# Mutating a nanobody against a DUF3010 family protein

The target was a DUF3010 family protein from Pseudomonadota.

Target sequence: MVVLGVEFSASDMNYVAIRSDGNSYEIMTSNRMTLGGTRDRNALVAFQDAVKAVLNDVDPDILAIKGKPESGKMQAGAASLKMEAILLANTPCAADFVSGQRINQTDDEAPSLYAYLQPALRAAIAAFRREIG

Starting nanobody, numbered sequentially rather than by an antibody scheme: EVQVVESGGGLVQPGGSLRLSCAASGFPSDTKVLLMGWYRQAPGNQHERVAIIFIGGVAIYPDSVKGRFTISRDNAKNTGYLQMNSLKSEDTAVYYCATLSSRPNSELERYWGQGTQVTVSS

Structure prediction before any mutation:
């Protein structure tokens, strides 16, 4: 089972893809990509093209996204919401929104990953564990 | 409409065997059935995971049934099987089949069967 974990932060999409059979997991790929502008057609198209390339390379069974509020004090910024919309519009599989609380309760880490990729890894792990549990 | 239907339950003596079947149908053509699982519930207890098999054929068992139960699946028919050997009185429960499925641009969907009774009694 392949899970693509995603965390949006400011103008960045952080992602980690894992493969697991229930006993362990391995990291397939990880990176960060940036939306260059929220109202720039060329930036939006470039981000979409990068998203499509990642989705094609990973071929995920589950898309696990760290959930963000759409209203209130903790609401997501415009860049994050637009990146999420582009990702969802292009997904080949079901999306699973994982709360920040669930991610924080997931204590897994991969020392080979930068700190800013760990939330995306934990989103993928949390989603996987919930569905087999 | 997605339907999940169990069969093969019944009454058996301790040490006996049963084979449960799970027929899943009605999935849209763009559906991946990521896993099929068997769960059981005895009166007064919460349900317990008994076996899961992933689309790739890897299976997971709790220690309580490991070595006695074997799950398999036929992906072409969306059908799962649970071979239960060396049955004990504590295996008495209603056994439920469940599927987890994934489709483009939708949430993960879980479907449950109605259950089949397994009774292990001398």
């Amino acid at each position: 089972m392949v899970v693509l974990g995603v965390e949006f932060s400011a103008s960045d999409m952080n992602y980690v893809a894992i493969r697991s059979d229930g006993n362990s997991y391995e990291i397939m790929t990880s990176n960060r990509m940036t939306l260059g502008g929220t109202r720039d057609r060329n930036a939006l198209v470039a981000f979409q093209d990068a998203v499509k390339a990642v989705l094609n390379d990973v071929d995920p069974d589950i898309l696990a996204i760290k959930g963000k509020p759409e209203s209130g004090k903790m609401q997501a910024g415009a860049a994050s919401l637009k990146m999420e919309a582009i990702l969802l519009a292009n997904t080949p599989c079901a999306a699973d929104f994982v709360s920040g609380q669930r991610i924080n309760q997931t204590d897994d880490e991969a020392p080979s990953l930068y700190a800013y990729l760990q939330p995306a890894l934990r989103a993928a792990i949390a989603a996987f564990r919930r569905e087999i549990g | 409409e997605v339907q999940v239907v169990e069969s093969g339950g019944g009454l058996v003596q301790p040490g006996g065997s049963l084979r449960l079947s799970c027929a899943a149908s009605g999935f849209p053509s763009d559906t991946k059935v990521l896993l099929m699982g068997w769960y059981r519930q005895a009166p007064g207890n919460q349900h317990e995971r008994v076996a899961i098999i992933f689309i790739g054929g890897v299976a997971i068992y709790p220690d309580s049934v490991k070595g006695r139960f074997t799950i398999s699946r036929d992906n072409a028919k969306n059908t799962g099987y649970l071979q239960m050997n060396s049955l004990k009185s504590e295996d008495t429960a209603v056994y439920y089949c469940a599927t987890l499925s994934s489709r483009p641009n939708s949430e993960l969907e879980r479907y449950w069967g109605q259950g089949t009774q397994v009774t292990v009694s001398s």

No experiment stands behind these structures or binding outcomes; all were computed predictions.

## Step 1: V58L and L108I

Binder V58 in CDR2 rested against target D21, and L108 in CDR3 against target I62, A94 and E131. The variant was predicted to bind on par with the starting design, which remained the running best. Both new residues kept the same partners, and binder L35 reached target I132. These conservative swaps probably offered much the same hydrophobic surface.

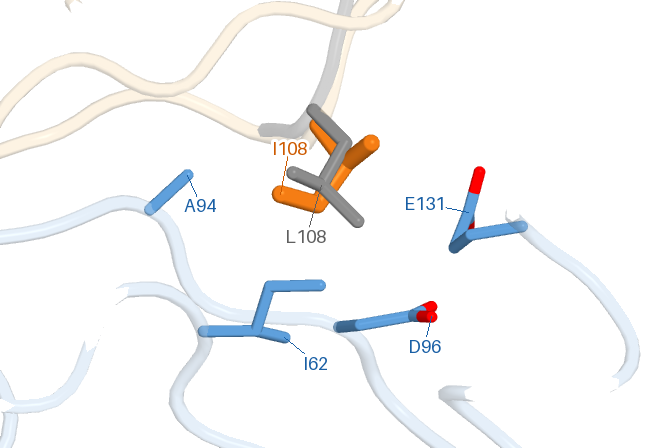
L108I beside target I62, A94, D96 and E131, with the old side chain gray, the new one orange and target residues blue. Throughout, dashed lines are the polar contacts of just the one model drawn; the description keeps to bonds found in a majority of the models.

## Step 2: V58G

This mutation removed the valine side chain that lay against target D21. Introducing V58G increased predicted affinity, and it was carried forward. G58 only grazed D21, while binder L35 met target I132 and N105 bonded to the backbone of target P92. Binder L34 lost target I62, and S102 and R103 lost hydrogen bonds to target A94. These mixed changes did not explain the gain, though glycine may have relaxed the CDR2 backbone.

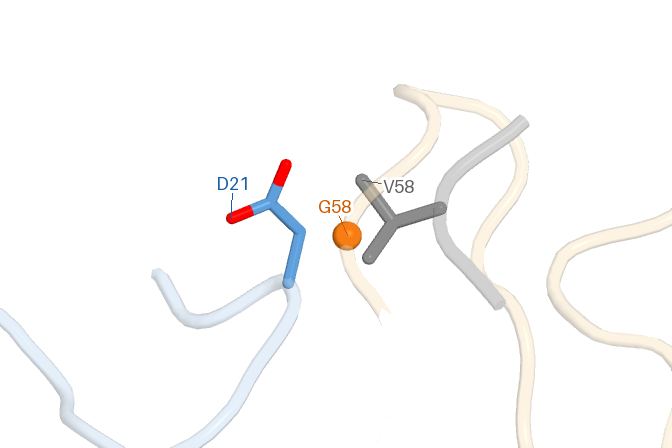
V58G beside target D21.

## Step 3: N105G and S106L

In CDR3, N105 shared a backbone hydrogen bond with target P92, and S106 brushed target C93 and A94. With both mutations, modelled binding improved, and the pair joined the running best. G105 bonded to target C93 and L106 to target A95, backbone to backbone. Binder S102 gained bonds to target D61 and A94, and L34 recovered target I62. The loop probably aligned better with the target's main chain, though neither mutation could be credited alone.

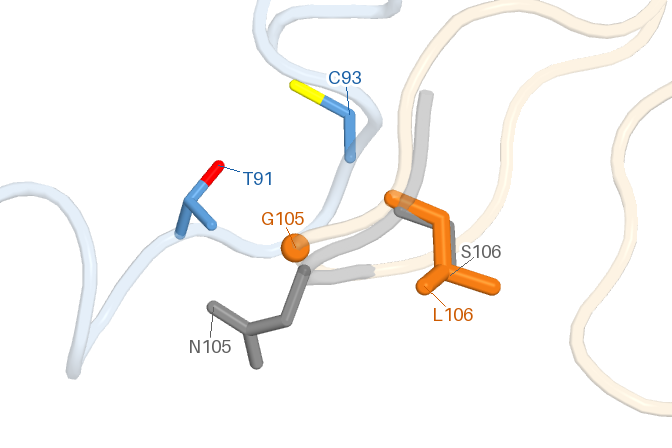
N105G and S106L near target T91 and C93, with the old binder laid onto the new pose.

## Step 4: F54T and L106F

The ring of F54 in CDR2 nestled among target M1, D21, G22, F128 and I132, while L106 bonded to target A95. Compared with the running best, the mutations produced looser predicted binding. T54 made no lasting contact; F106 kept its backbone bond, but binder G105 lost its bond to target C93. Threonine was plausibly too small and polar to replace the ring.

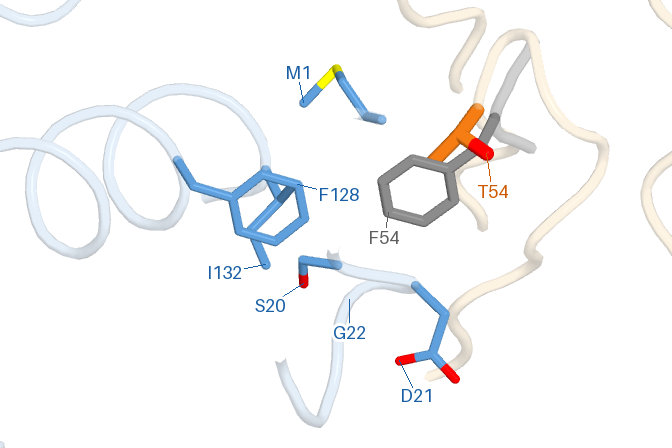
F54T among target M1, S20, D21, G22, F128 and I132.

## Step 5: F54V

The same binder ring, spanning target M1, F128 and their neighbors, became valine. F54V likely made the nanobody a looser binder than the running best. V54 touched target M1 and D21 but no longer G22, F128 or I132. New contacts from binder I55 to M1 and I60 to I132 apparently could not compensate, suggesting that the position needed reach as well as hydrophobicity.

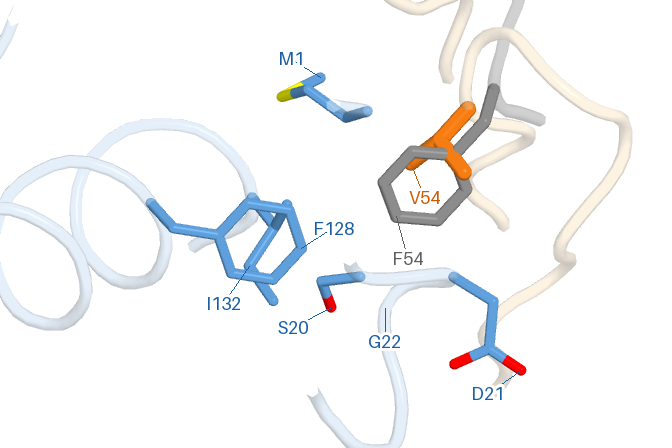
F54V among target M1, S20, D21, G22, F128 and I132.

## Step 6: F54L and L100K

Binder F54 covered the target patch around F128 and I132, and L100 in CDR3 leaned on target E131. With this pair, the binder ended up binding worse in the prediction. L54 retained target M1, D21 and F128 but lost G22 and I132. K100 formed a salt bridge with E131 and bonded to its backbone, while binder R110 lost its own bond there. The new polar contacts may therefore have partly just replaced an existing one.

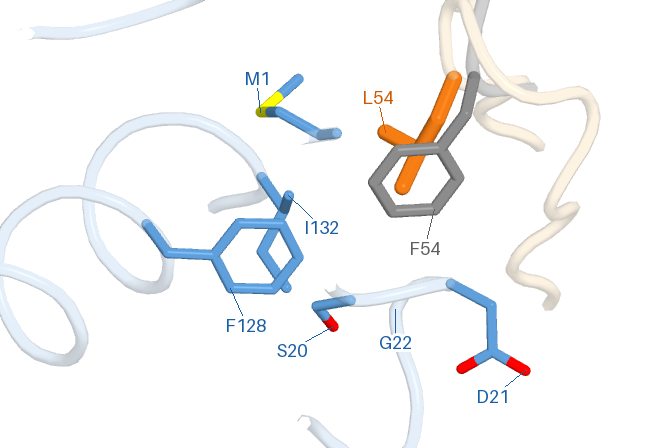
F54L among target M1, S20, D21, G22, F128 and I132.

## Step 7: L106F

Binder L106 held target A95 through its backbone. The L106F variant was expected to bind about as well as the running best and was not kept. The A95 bond survived, although binder G105 lost its bond to target C93. A main-chain contact can presumably tolerate different side chains. This result also pointed to F54T as the cause of the decline in step 4.

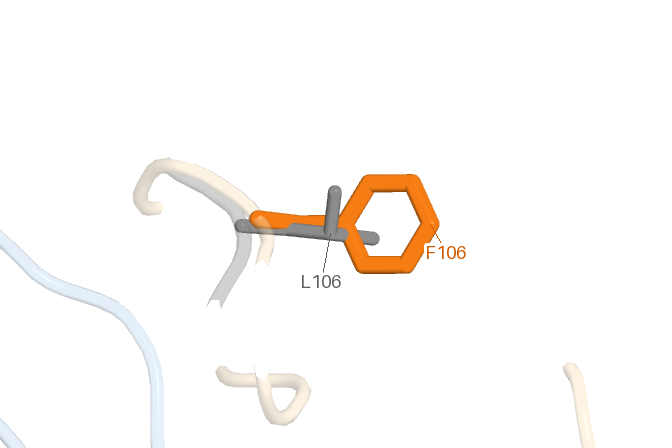
L106F, with no target residue close enough to be drawn.

## Step 8: G58P and E107R

Binder G58 skimmed target D21, and E107 in CDR3 lightly touched target A94 and A95. Introducing both mutations decreased computed affinity. P58 settled against D21 and R107 against target F97, while binder I60 lost target N23. Added contact was thus no guarantee of improvement. Proline may have constrained CDR2, but its effect could not be separated from the charge reversal.

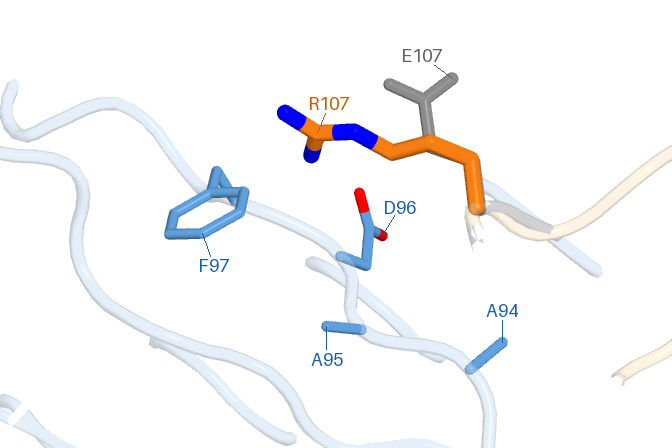
E107R near target A94, A95, D96 and F97.

## Step 9: P104F

P104 in CDR3 sat against target P92. With phenylalanine there, predicted binding worsened sharply. F104 still met P92, but binder S102 lost its bond to target D61, and L34 and I60 parted from target I62 and N23, respectively. Proline's rigid ring probably helped shape the loop in a way that a larger hydrophobic side chain could not.

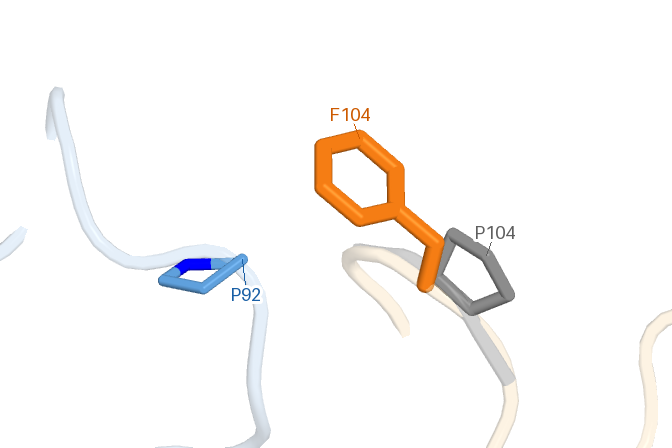
P104F beside target P92, with the old binder laid onto the new pose.

## Step 10: K32F

K32 in CDR1 formed salt bridges with target D59 and D61. Against the running best, K32F produced far looser modelled binding. F32 found no stable partner, and binder S102 and R103 lost bonds to the backbone of target D61 and A94, respectively. This acidic patch seemed to need a positive charge, which an aromatic ring could not supply.

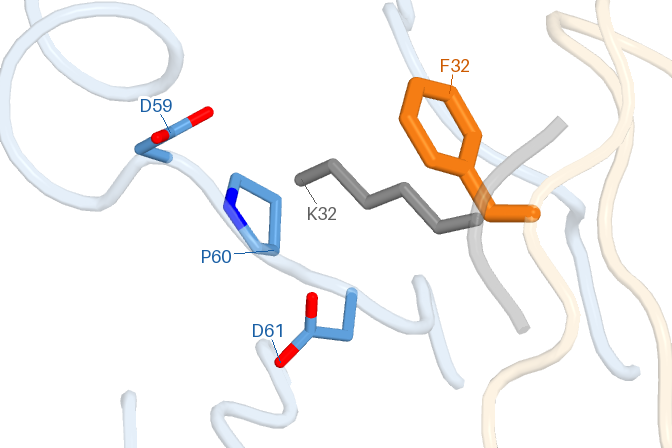
K32F near target D59, P60 and D61.

## Step 11: G105R and L108W

Binder G105 bonded to the backbone of target C93, and L108 fitted among target I62, A94 and E131. Together, the mutations likely made the nanobody a much looser binder. It could not be placed reliably on the target, so no new contacts could be read. Either bulky replacement might have crowded CDR3 out of its site.

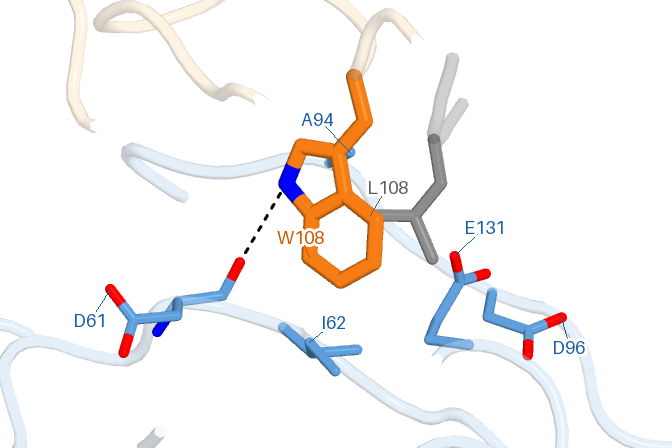
L108W with target D61, I62, A94, D96 and E131.

## Step 12: F54V and P104M

Binder F54 reached from target M1 to F128 and I132, while P104 contacted target P92. With both replaced, the binder ended up with far worse predicted binding. V54 kept only M1 and D21, and M104 stayed on P92. Binder I52 lost target I132, and R103 lost its bond to target A94. The drop exceeded that of F54V alone, again suggesting a structural role for proline.

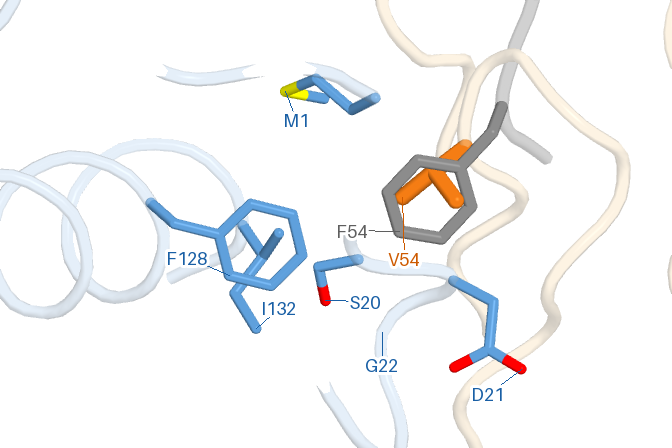
F54V among target M1, S20, D21, G22, F128 and I132.

## Step 13: I55R and L106E

I55 in CDR2 had no persistent target contact, and L106 made its backbone bond to target A95. The variant was predicted to bind more strongly and became the running best. R55 only brushed target D61, and E106 preserved the A95 bond, so the contacts offered little explanation. Arginine may have added longer-range attraction to the acidic patch, but neither mutation was tested alone.

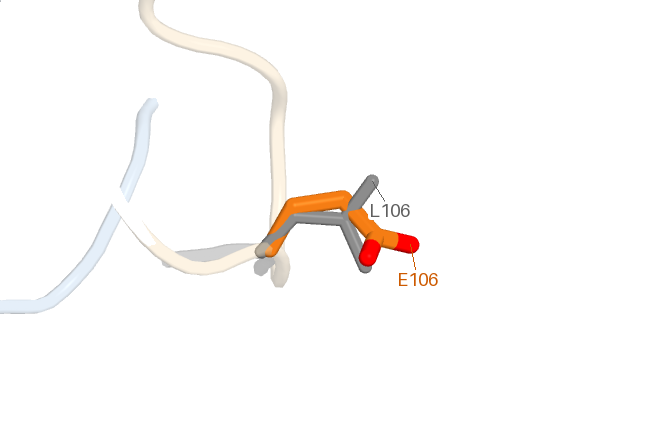
L106E, with no target residue near enough to be drawn.

## Step 14: L108F

Binder L108 lay between target I62, A94 and E131. Introducing L108F greatly decreased predicted affinity. F108 kept those neighbors, but in CDR1, K32 lost its salt bridge to target D59, and L34 lost target M1 and I62. The larger ring may have wedged the surfaces apart, whereas the leucine-sized isoleucine in step 1 had seemed to fit.

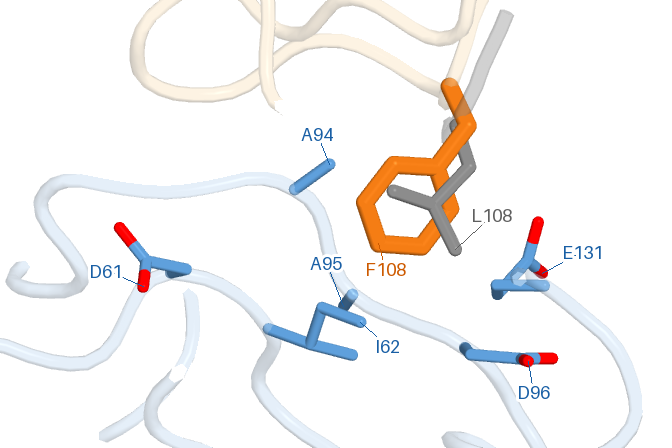
L108F among target D61, I62, A94, A95, D96 and E131.

## Step 15: F54Y and L108D

Binder F54 occupied the patch around target F128, and L108 the one around target I62. With these mutations, computed binding worsened severely, and no dependable bound arrangement emerged. Burying aspartate's charge in place of leucine would probably be costly, and tyrosine's hydroxyl might also have fitted poorly. Their separate effects remained unknown.

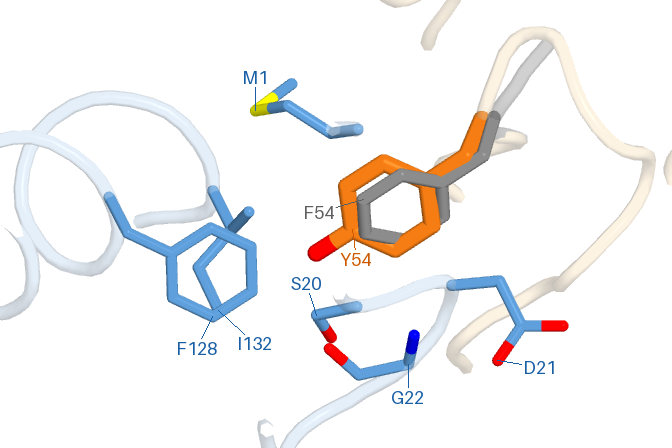
F54Y near target M1, S20, D21, G22, F128 and I132, with the variant laid onto the earlier design's pose.

## Step 16: F54L

Binder F54 still contacted target M1, D21, G22, F128 and I132. Compared with the running best, F54L alone produced much looser predicted binding. L54 retained only M1 and D21, while binder L35 lost target M1 and I60 lost target N23. Like valine, leucine apparently lacked the broad, flat surface needed to span this patch.

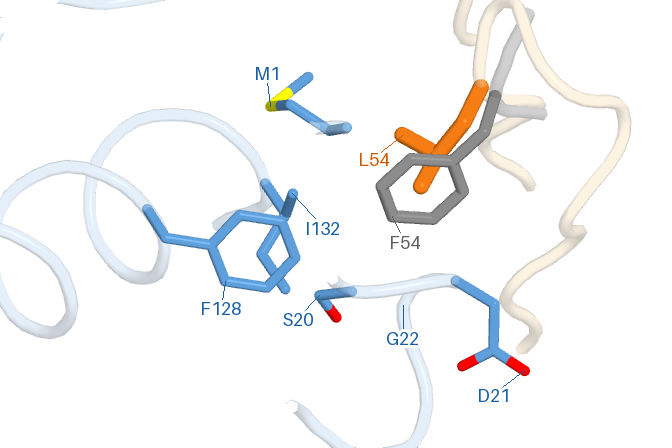
F54L among target M1, S20, D21, G22, F128 and I132.

## Step 17: I60Y and R103S

I60 in CDR2 rested on target G22 and N23, and R103 in CDR3 shared a backbone bond with target A94. The pair likely made the nanobody a far looser binder. Y60 only grazed N23, while S103 kept the bond. Tyrosine may have fitted the target loop poorly, although losing arginine's charge could also have mattered.

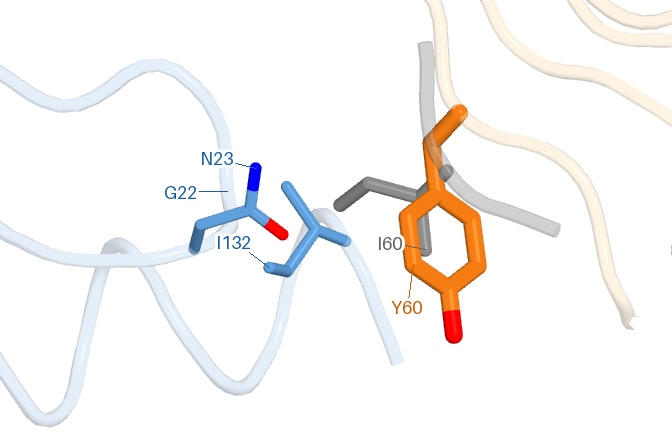
I60Y near target G22, N23 and I132.

## Step 18: L34K and R103T

L34 in CDR1 lay against target M1, D61 and I62, and R103 bonded to target A94. As for this pair, the binder ended up binding far worse in the model. K34 formed a salt bridge with D61 but left M1 and I62, binder K32 lost its salt bridges, and T103 made no consistent contact. The new lysine may have displaced K32 while sacrificing hydrophobic contact, though R103T could have contributed too.

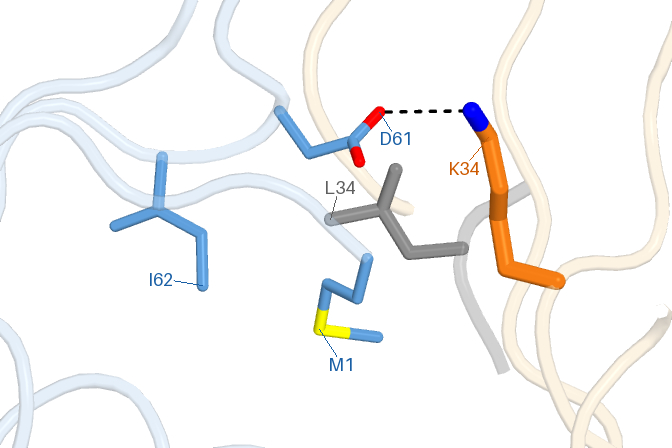
L34K near target M1, D61 and I62.

## The final design and what the predictions favored

The overall best came from step 13 and carried I55R, V58G, N105G and S106E relative to the start. It was predicted to bind far better than the starting nanobody, with a confidently modelled interface.

Final sequence: EVQVVESGGGLVQPGGSLRLSCAASGFPSDTKVLLMGWYRQAPGNQHERVAIIFRGGGAIYPDSVKGRFTISRDNAKNTGYLQMNSLKSEDTAVYYCATLSSRPGEELERYWGQGTQVTVSS

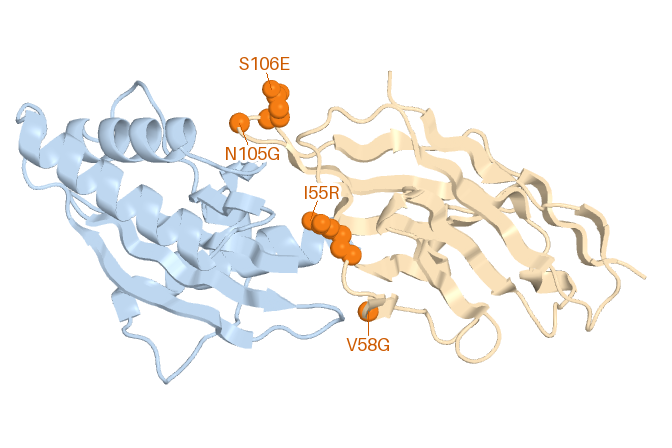
The final complex, with the target pale blue, the binder pale orange and side chains that differ from the start as orange spheres.

The predictions favored a binder with phenylalanine at 54 to span target M1, F128 and I132, and a leucine-sized aliphatic residue at 108 against target I62 and A94. They favored positively charged K32 facing target D59 and D61, with hydrophobic L34 nearby. The best design also kept I60 on target G22 and N23, and L100 and R110 on target E131.

Along target P92 to A95, the preferred CDR3 relied mainly on backbone hydrogen bonds, with proline at 104, glycine at 105 and a tolerant position 106. In CDR2, glycine was favored at 58, as was arginine at 55 when paired with E106. The changes to avoid, by these predictions, were shrinking F54, removing the charge of K32, replacing P104, and putting an aromatic ring, or probably a charge, at 108.